# Designing a minibinder for an alphaproteobacterial response regulator

Our target was a response regulator from Alphaproteobacteria.

Target sequence: MQDLRPLHSTPLRIFCVEDNPLIVCHLEMMIEDMGHRFVGSTESFADLQNHVDPSAIDCALVDIDLCDGATGPQAVAWLAANGIPSAFVTGQELTAEQHSSGVVCTIGKPVTAPSLATSLAALARALDGNRTTSHCRDSIPLVQTSETTPALR

Starting binder: SEEELVRRVYAFLFERALARERRRHPDLSPAELERRADEQQEATMDTFLAYARERGRLGRFLR

Backbone model:
Amino acid sequence: MQDLRPLHSTPLRIFCVEDNPLIVCHLEMMIEDMGHRFVGSTESFADLQNHVDPSAIDCALVDIDLCDGATGPQAVAWLAANGIPSAFVTGQELTAEQHSSGVVCTIGKPVTAPSLATSLAALARALDGNRTTSHCRDSIPLVQTSETTPALR
Amino acid sequence: SEEELVRRVYAFLFERALARERRRHPDLSPAELERRADEQQEATMDTFLAYARERGRLGRFLR
């Protein structure tokens, strides 16, 4: 039996949007331990927009609650508009509005090395899909029970 | 010192957590806001320290 080496991607350039510097330090250690590159962090959506060059980022990890409010979903939307797939780092289930931000996946708190590795694999696939169109994904229709009409009370 | 650095980091994180809780819950008492902030920062510190100890990198962080 012939072993196939896993496909190697280049190290991902990973940015963190998180206002707790100890969580940032923990994420940086895990990212670097996995062979990826930590390229920076910011504490707010406002600072992300004003000071961060999106061309330097492959994917991002985003907390929902930032020092300028619960602006994580806005940060994810901004990153997605710049071709940057993102994951939420959260201790709670997402609201419907948070799902609509275009986030690729969620990482539950506390973040562990295995859960981060799983999420980075999903982000890498999303990044690759942004560069190419996947015919297999587009040609397999979802089972249509998707009711997008909100069930308001 | 190591103890002093850890204490300063905790105090800094606590101040930020308290500001966040005050924004989210402006009607709660100061004591309740402080309790919520303390619980969050303790959990954060415990998670980080567990990872750093497992990797033998706690001393490098505290330098």
């Amino acid at each position: 039996m012939q072993d196939l080496r896993p496909l190697h991607s280049t190290p991902l350039r990973i940015f963190c949007v998180e206002d707790n510097p100890l969580i940032v330090c923990h994420l940086e250690m895990m990212i670097e331990d996995m062979g990826h590159r930590f390229v920076g962090s910011t504490e707010s959506f406002a600072d992300l927009q004003n000071h961060v060059d999106p061309s330097a980022i492959d994917c991002a990890l985003v907390d929902i609650d930032l020092c300028d409010g619960a602006t994580g979903p806005q940060a994810v939307a901004w990153l997605a508009a710049n071709g940057i797939p993102s994951a939420f780092v959260t201790g709670q289930e997402l609201t419907a509005e948070q799902h609509s931000s275009g986030v690729v996946c969620t990482i539950g708190k506390p973040v562990t090395a295995p859960s981060l590795a799983t999420s980075l694999a999903a982000l890498a696939r999303a990044l690759d899909g942004n560069r190419t169109t996947s015919h297999c994904r587009d040609s397999i229709p979802l089972v249509q029970t998707s009711e997008t009409t909100p069930a308001l009370r | 010192s190591e103890e002093e650095l850890v204490r300063r980091v905790y105090a800094f994180l606590f101040e930020r957590a308290l500001a966040r809780e005050r924004r989210r819950h402006p009607d709660l008492s100061p004591a309740e806001l402080e309790r919520r902030a303390d619980e969050q920062q303790e959990a954060t510190m415990d998670t980080f320290l567990a990872y750093a100890r497992e990797r033998g990198r706690l001393g490098r962080f505290l330098r």

Every structure and binding change here was predicted by computation rather than observed in an experiment.

## The binder's two helices and trailing loop

We began with R23F in the binder's first helix and F48L in its second, a pair predicted to underperform the parent sequence, at this point the starting binder. One mutation added an aromatic ring and the other removed one. Neither binder could be placed reliably on the target, so we had no contacts to explain the loss.

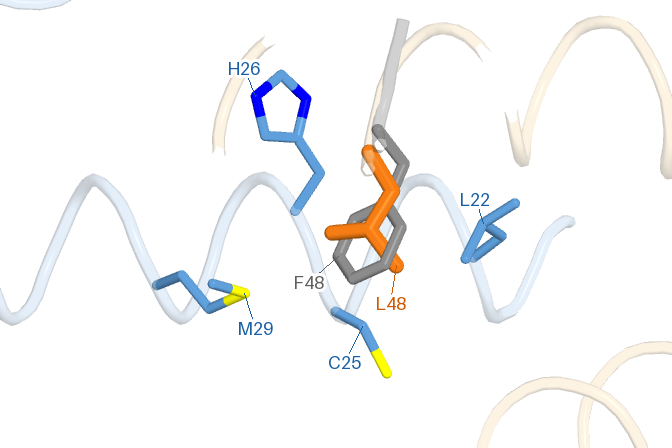
F48L beside target L22, C25, H26 and M29, with the old side chain gray, the new one orange and target residues blue. Dashes in these pictures mark polar contacts in a single prediction; the text follows the consensus of the predictions, so the two can differ.

Relative to the parent sequence, Y51T in the second helix with F61W in the trailing loop seemed to disfavor complex formation in the model. A ring gave way to a small polar side chain at 51, while the ring at 61 grew. The binder's position stayed uncertain, and neither mutation could be singled out.

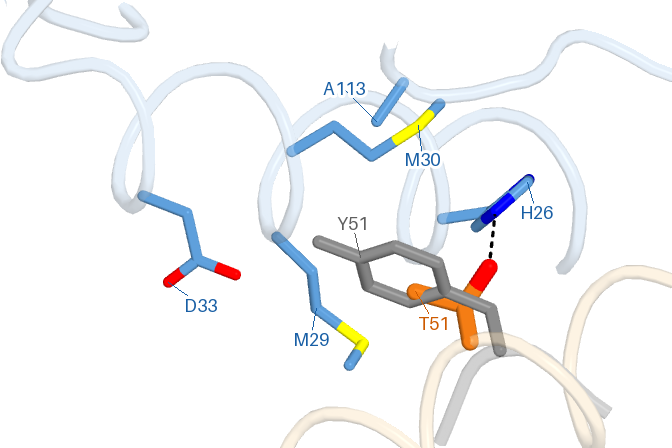
Y51T near target H26, M29, M30 and D33.

The binder carrying R20M and Q41M showed essentially no change in predicted affinity. It did settle into a defined position, with M20 against target D19, N20 and P21, and M41 against target L22. Those contacts brought no clear gain, so we kept the parent sequence.

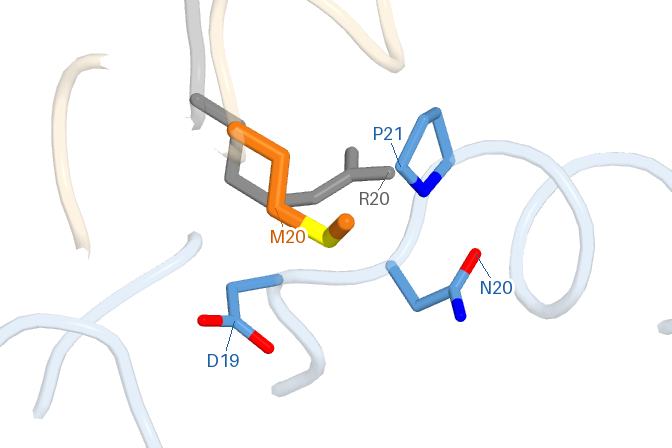
R20M beside target D19, N20 and P21, with the old binder overlaid on the new pose.

Next, V9I in the first helix with Y51F weakened predicted binding. These were small changes, adding a carbon at 9 and removing a hydroxyl at 51. With the docking unresolved, we could not tell which mattered.

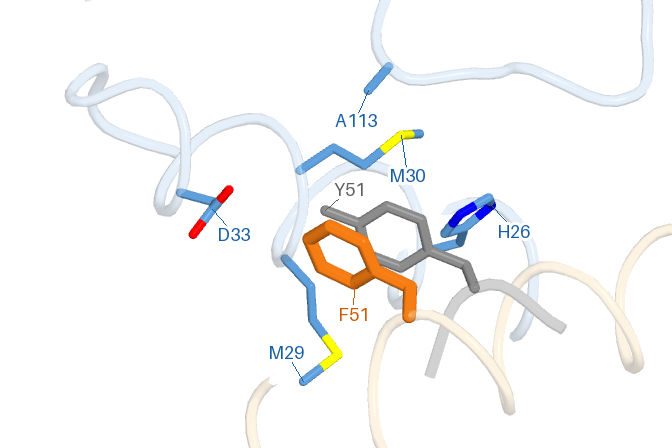
Y51F near target H26, M29, M30 and D33.

R20K with Y51R was computed to fall behind the parent sequence. Position 20 kept its positive charge and 51 exchanged its ring for one, but no dependable arrangement emerged to tell us why.

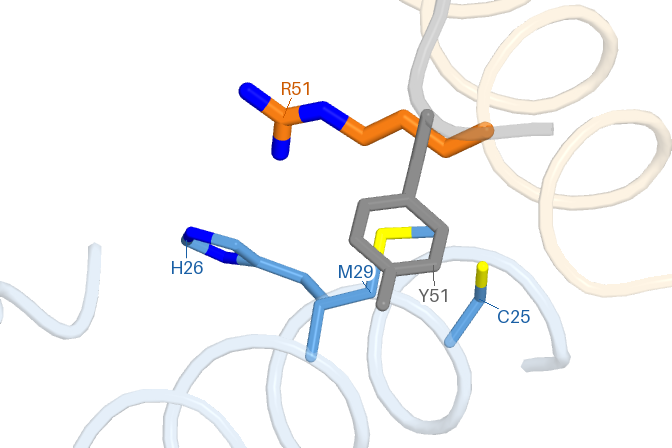
Y51R near target C25, H26 and M29, with the old binder overlaid on the new pose.

Q41R with the loop mutation R57Y appeared to make the modelled complex less favorable. In effect, a positive charge moved from the loop to the second helix. The contacts remained unknown.

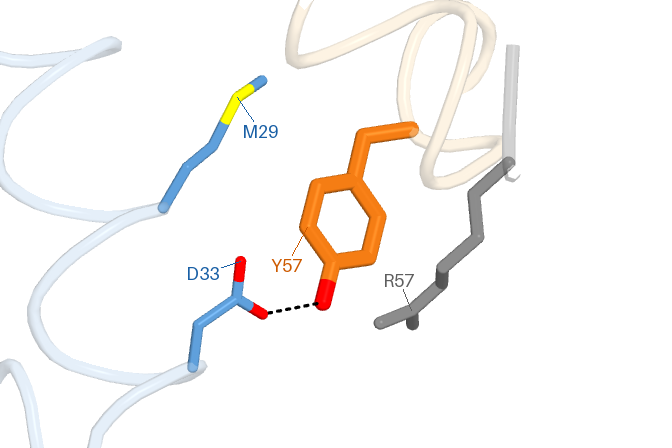
R57Y near target M29 and D33.

Y51I alone produced a loss of predicted affinity. Although the binder's placement was still unclear, this trial isolated the position. All four replacements of Y51 had accompanied losses, suggesting that tyrosine offered something beyond hydrophobic bulk.

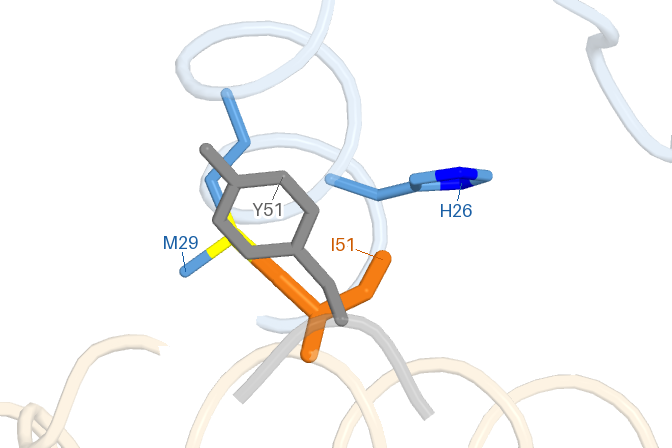
Y51I near target H26 and M29, with the old binder overlaid on the new pose.

R16Q, in the first helix, left predicted binding about as it was. Removing this charge neither resolved the docking nor carried an obvious cost, and we did not keep it.

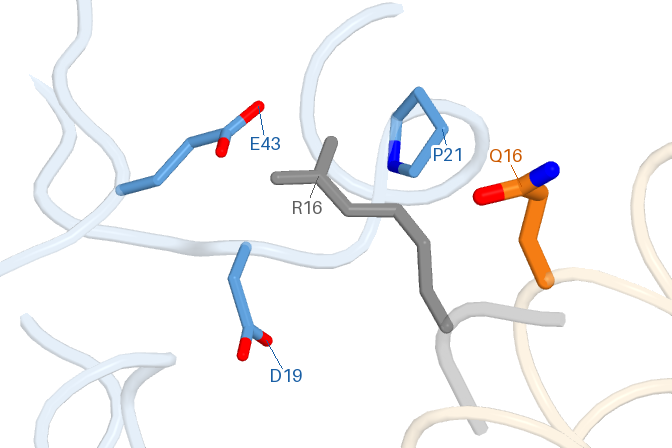
R16Q near target D19, P21 and E43.

R23L with Q41D roughly matched the parent sequence in the calculations. This binder took up a definite position, but L23 found no lasting partner and D41 only grazed target L22. Such marginal contact may explain the lack of effect, and the starting sequence stayed in place.

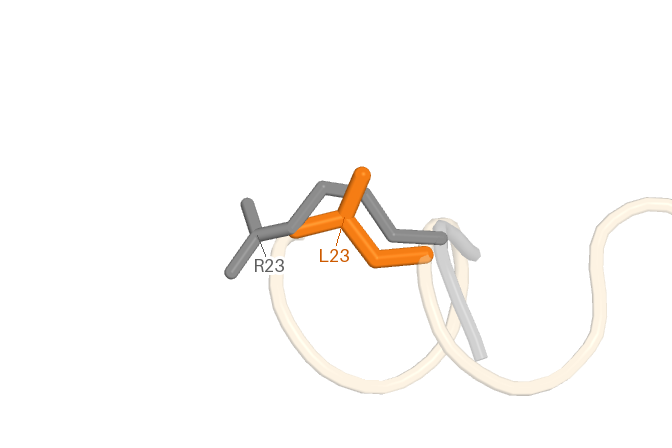
R23L, with the old binder overlaid on the new pose and no target residue close enough to draw.

Against that parent sequence, R20M with R23Q was predicted to disfavor the complex. Two positive charges went, and no trustworthy placement appeared. R20M had earlier been part of a neutral pair, so we could not simply blame the methionine.

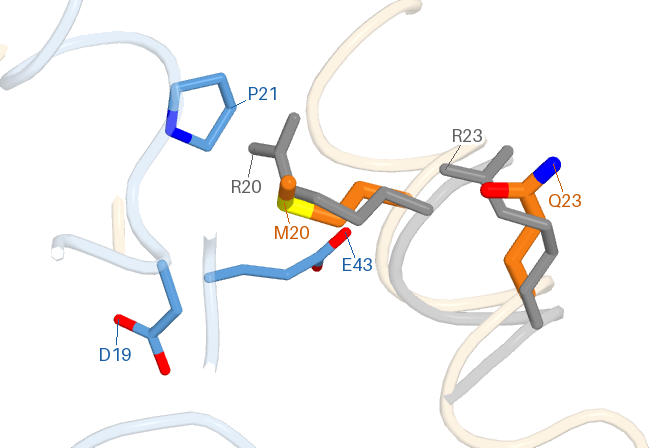
R20M and R23Q with target D19, P21 and E43, the old binder overlaid on the new pose.

## The face along the target's helix

The binder carrying T44E and A52L, both in the second helix, showed a gain in predicted affinity and became the parent sequence. We now had a defined complex, with E44 resting on target I23 and L52 on target M29. Both longer side chains plausibly reached hydrophobic surface that threonine and alanine could not, though we could not divide the credit.

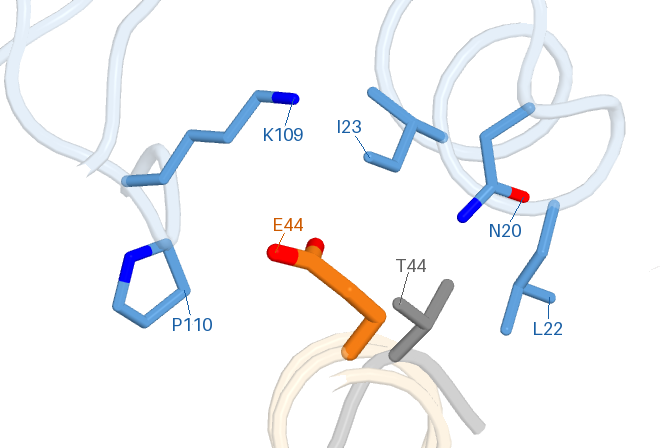
T44E among target N20, L22, I23, K109 and P110.

F48K with Y51M weakened predicted binding sharply. In the parent sequence, F48 had covered target L22, C25, H26 and M29, while Y51 lay against target H26 and M30 and hydrogen-bonded to target D33. The variant had no reliable placement. Putting a charge on that largely nonpolar patch was probably costly, and methionine could not reproduce tyrosine's ring and hydroxyl.

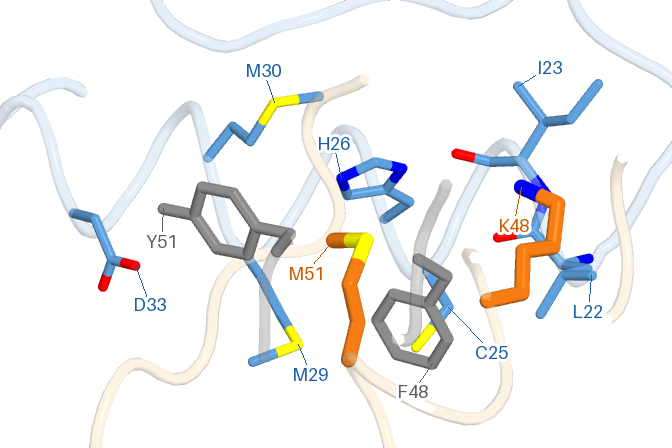
F48K and Y51M near target L22, C25, H26, M29, M30 and D33, with the variant overlaid on the earlier pose.

T47Y, also in the second helix, was predicted to underperform the parent sequence. Threonine had touched target H26 and P110; tyrosine kept P110 and reached T112 but gave up H26. This spot between the target's helix and loop appeared to suit the smaller side chain.

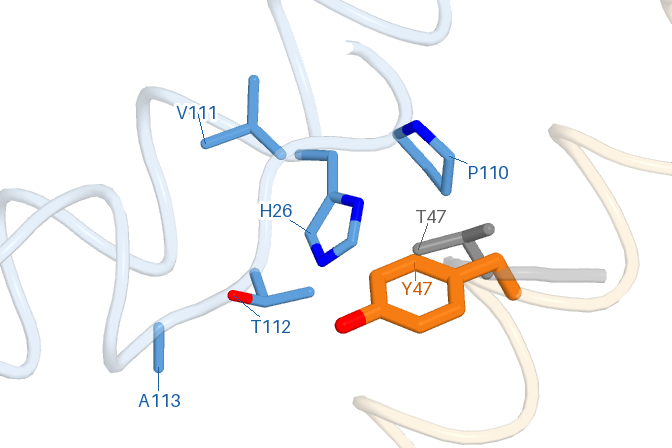
T47Y beside target H26, P110 and T112.

## The target's acidic loops and helix edge

Relative to the parent sequence, R20F with E44D seemed to disfavor the modelled complex. Binder R20 had formed salt bridges with target E18, D19 and D63 and a hydrogen bond to the D65 backbone, despite the nearby positive charge of target K109. Phenylalanine merely lay against target D19, N20 and P21, while binder D44 kept target I23 and added L22.

Elsewhere, binder R24 gained a salt bridge to target D19 and Y51 reached target M29, but R16 lost its bonds to target D19 and E43, and L13 left target P21. The lost charge pairing was a plausible cause, though the mutations were not separated.

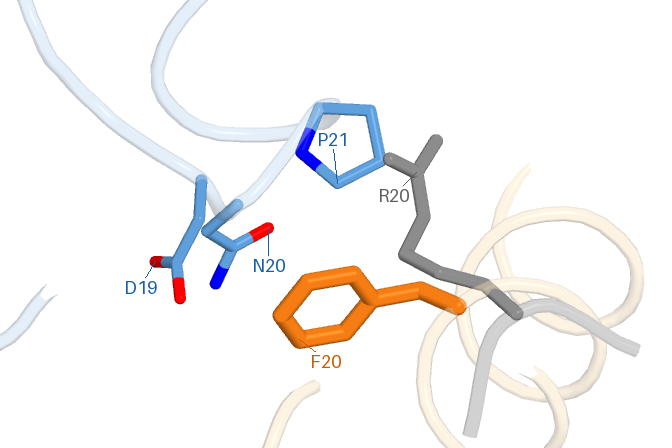
R20F beside target D19, N20 and P21, with the old binder overlaid on the new pose.

The binder carrying R24Q and E44D showed a large loss of predicted affinity. R24, in the first helix, had formed a salt bridge with target D65, and E44 had rested on target I23. Now the docking became uncertain. Neutralizing the arginine may have removed an anchor, but the shorter side chain at 44 featured in this loss and the previous one.

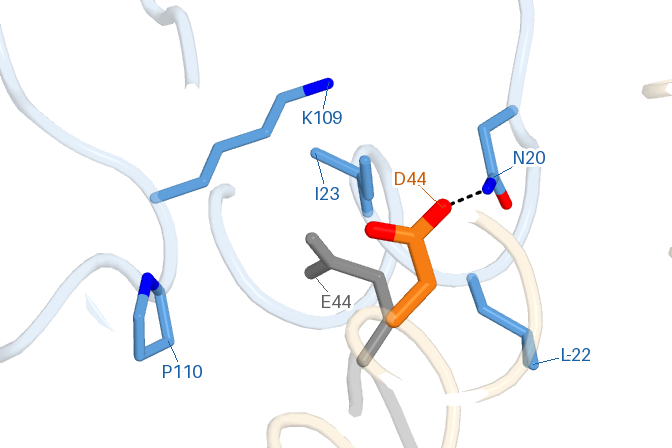
E44D among target N20, L22, I23, K109 and P110.

L52K with R57M weakened predicted binding severely. Both original side chains had touched target M29, and R57 had also paired with target D33. The variant could not be placed with confidence, probably because it put a charge beside methionine while removing one beside aspartate.

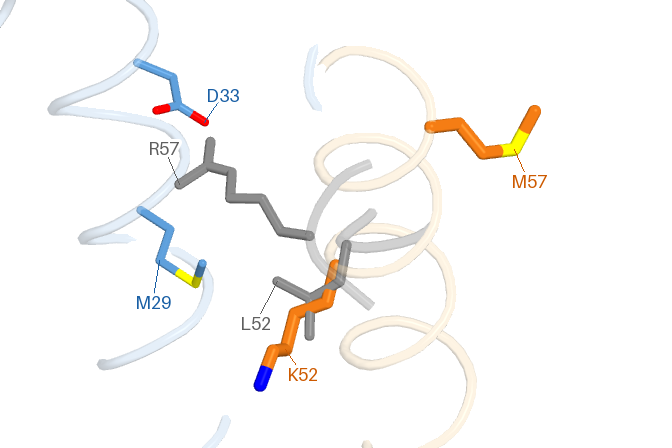
L52K and R57M near target M29 and D33.

## In and around the hydrophobic patch

V9I with L13W was predicted to outperform the parent sequence, and we carried both forward. Binder L13 had touched target P21 and L22; tryptophan kept those and extended to C25. Binder E44 also picked up target L22, while R16 lost its hydrogen bond to the target's D19 backbone. Position 9 made no persistent contact either way, so the broader ring was the likelier contributor, though it was never tested alone.

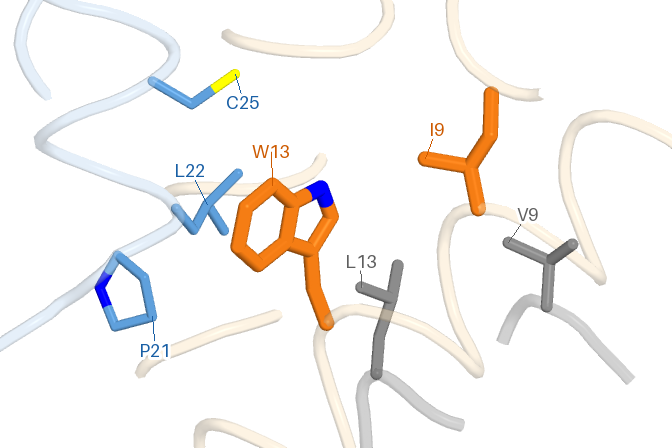
L13W and V9I with target P21, L22 and C25, the old binder overlaid on the new pose.

D46P, in the second helix, seemed to favor complex formation strongly in the model, and it joined the parent sequence. Neither aspartate nor proline made sustained contact with the target. The only added contact was a hydrogen bond from binder R24 to the backbone of target L66, which hardly explained so large a gain. Proline often bends a helix and may have adjusted the binder's shape, but that remained a guess.

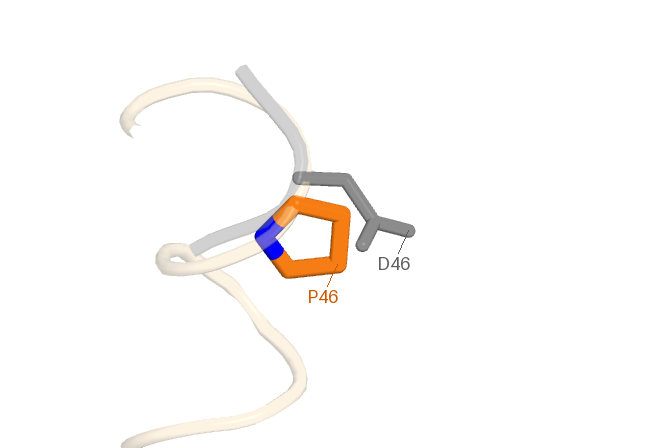
D46P, with no target residue close enough to draw.

The binder carrying R20G and Q40W showed a loss of predicted affinity. R20 had lain against target D19 and N20, holding D19 by a salt bridge and a backbone hydrogen bond; glycine made no stable contact. Q40, in the second helix, had hydrogen-bonded to target N20, whereas tryptophan simply covered target D19, N20 and P21. Binder R24 gained contact with target C67 but lost its hydrogen bonds to the D65 and L66 backbone. Extra packing apparently could not replace this polar network.

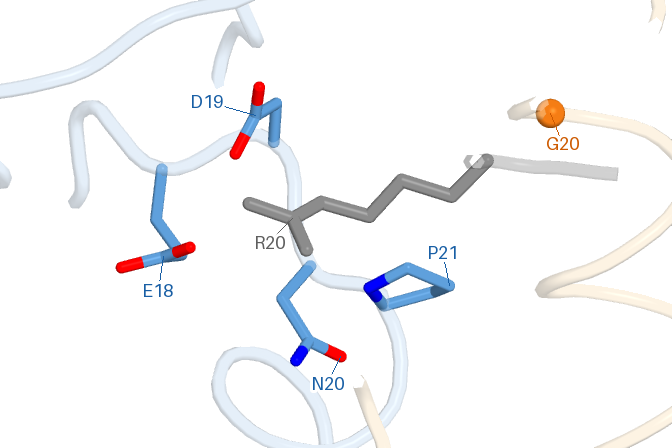
R20G near target E18, D19, N20 and P21.

## The whole interface

The best design carried V9I, L13W, T44E, D46P and A52L. It was predicted to bind far better than the start, with a confidently modelled interface.

Final binder: SEEELVRRIYAFWFERALARERRRHPDLSPAELERRADEQQEAEMPTFLAYLRERGRLGRFLR

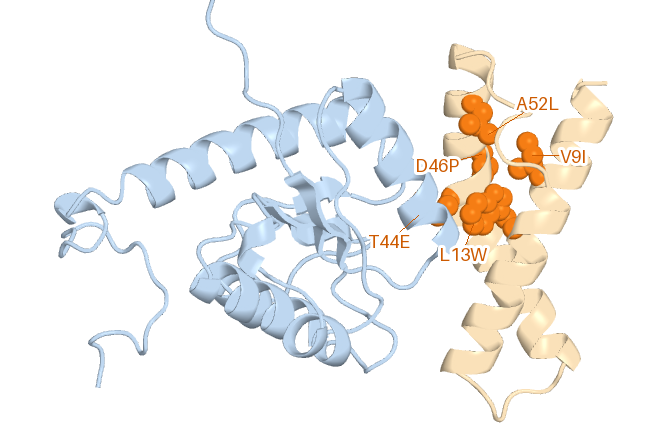
The final complex, with the target pale blue, the binder pale orange and the side chains that differ from the start as orange spheres.

So what did this target want? The predictions favored large nonpolar side chains along its helix: binder W13 over P21, L22 and C25, and F48 across L22, C25, H26 and M29. Binder M45, L52 and F61 filled out that patch. Tyrosine suited position 51, with its ring on target H26 and M30 and its hydroxyl available to D33. Near target P110, the predictions favored compact T47 and the longer E44, which also reached target I23.

At either end, the favored design answered acids with arginines. Binder R20 and R24 paired with target D19, with R24 also holding the D65 and L66 backbone and Q40 bonding to target N20. Binder R55 and R57 paired with target D33. Proline was favored at binder position 46, for reasons the contacts left open.

The predictions argued against replacing Y51 or putting tyrosine at 47. With less certainty, because those mutations came in pairs, they also argued against lysine at 48 or 52, aspartate at 44, and giving up the arginines at 20, 24 and 57.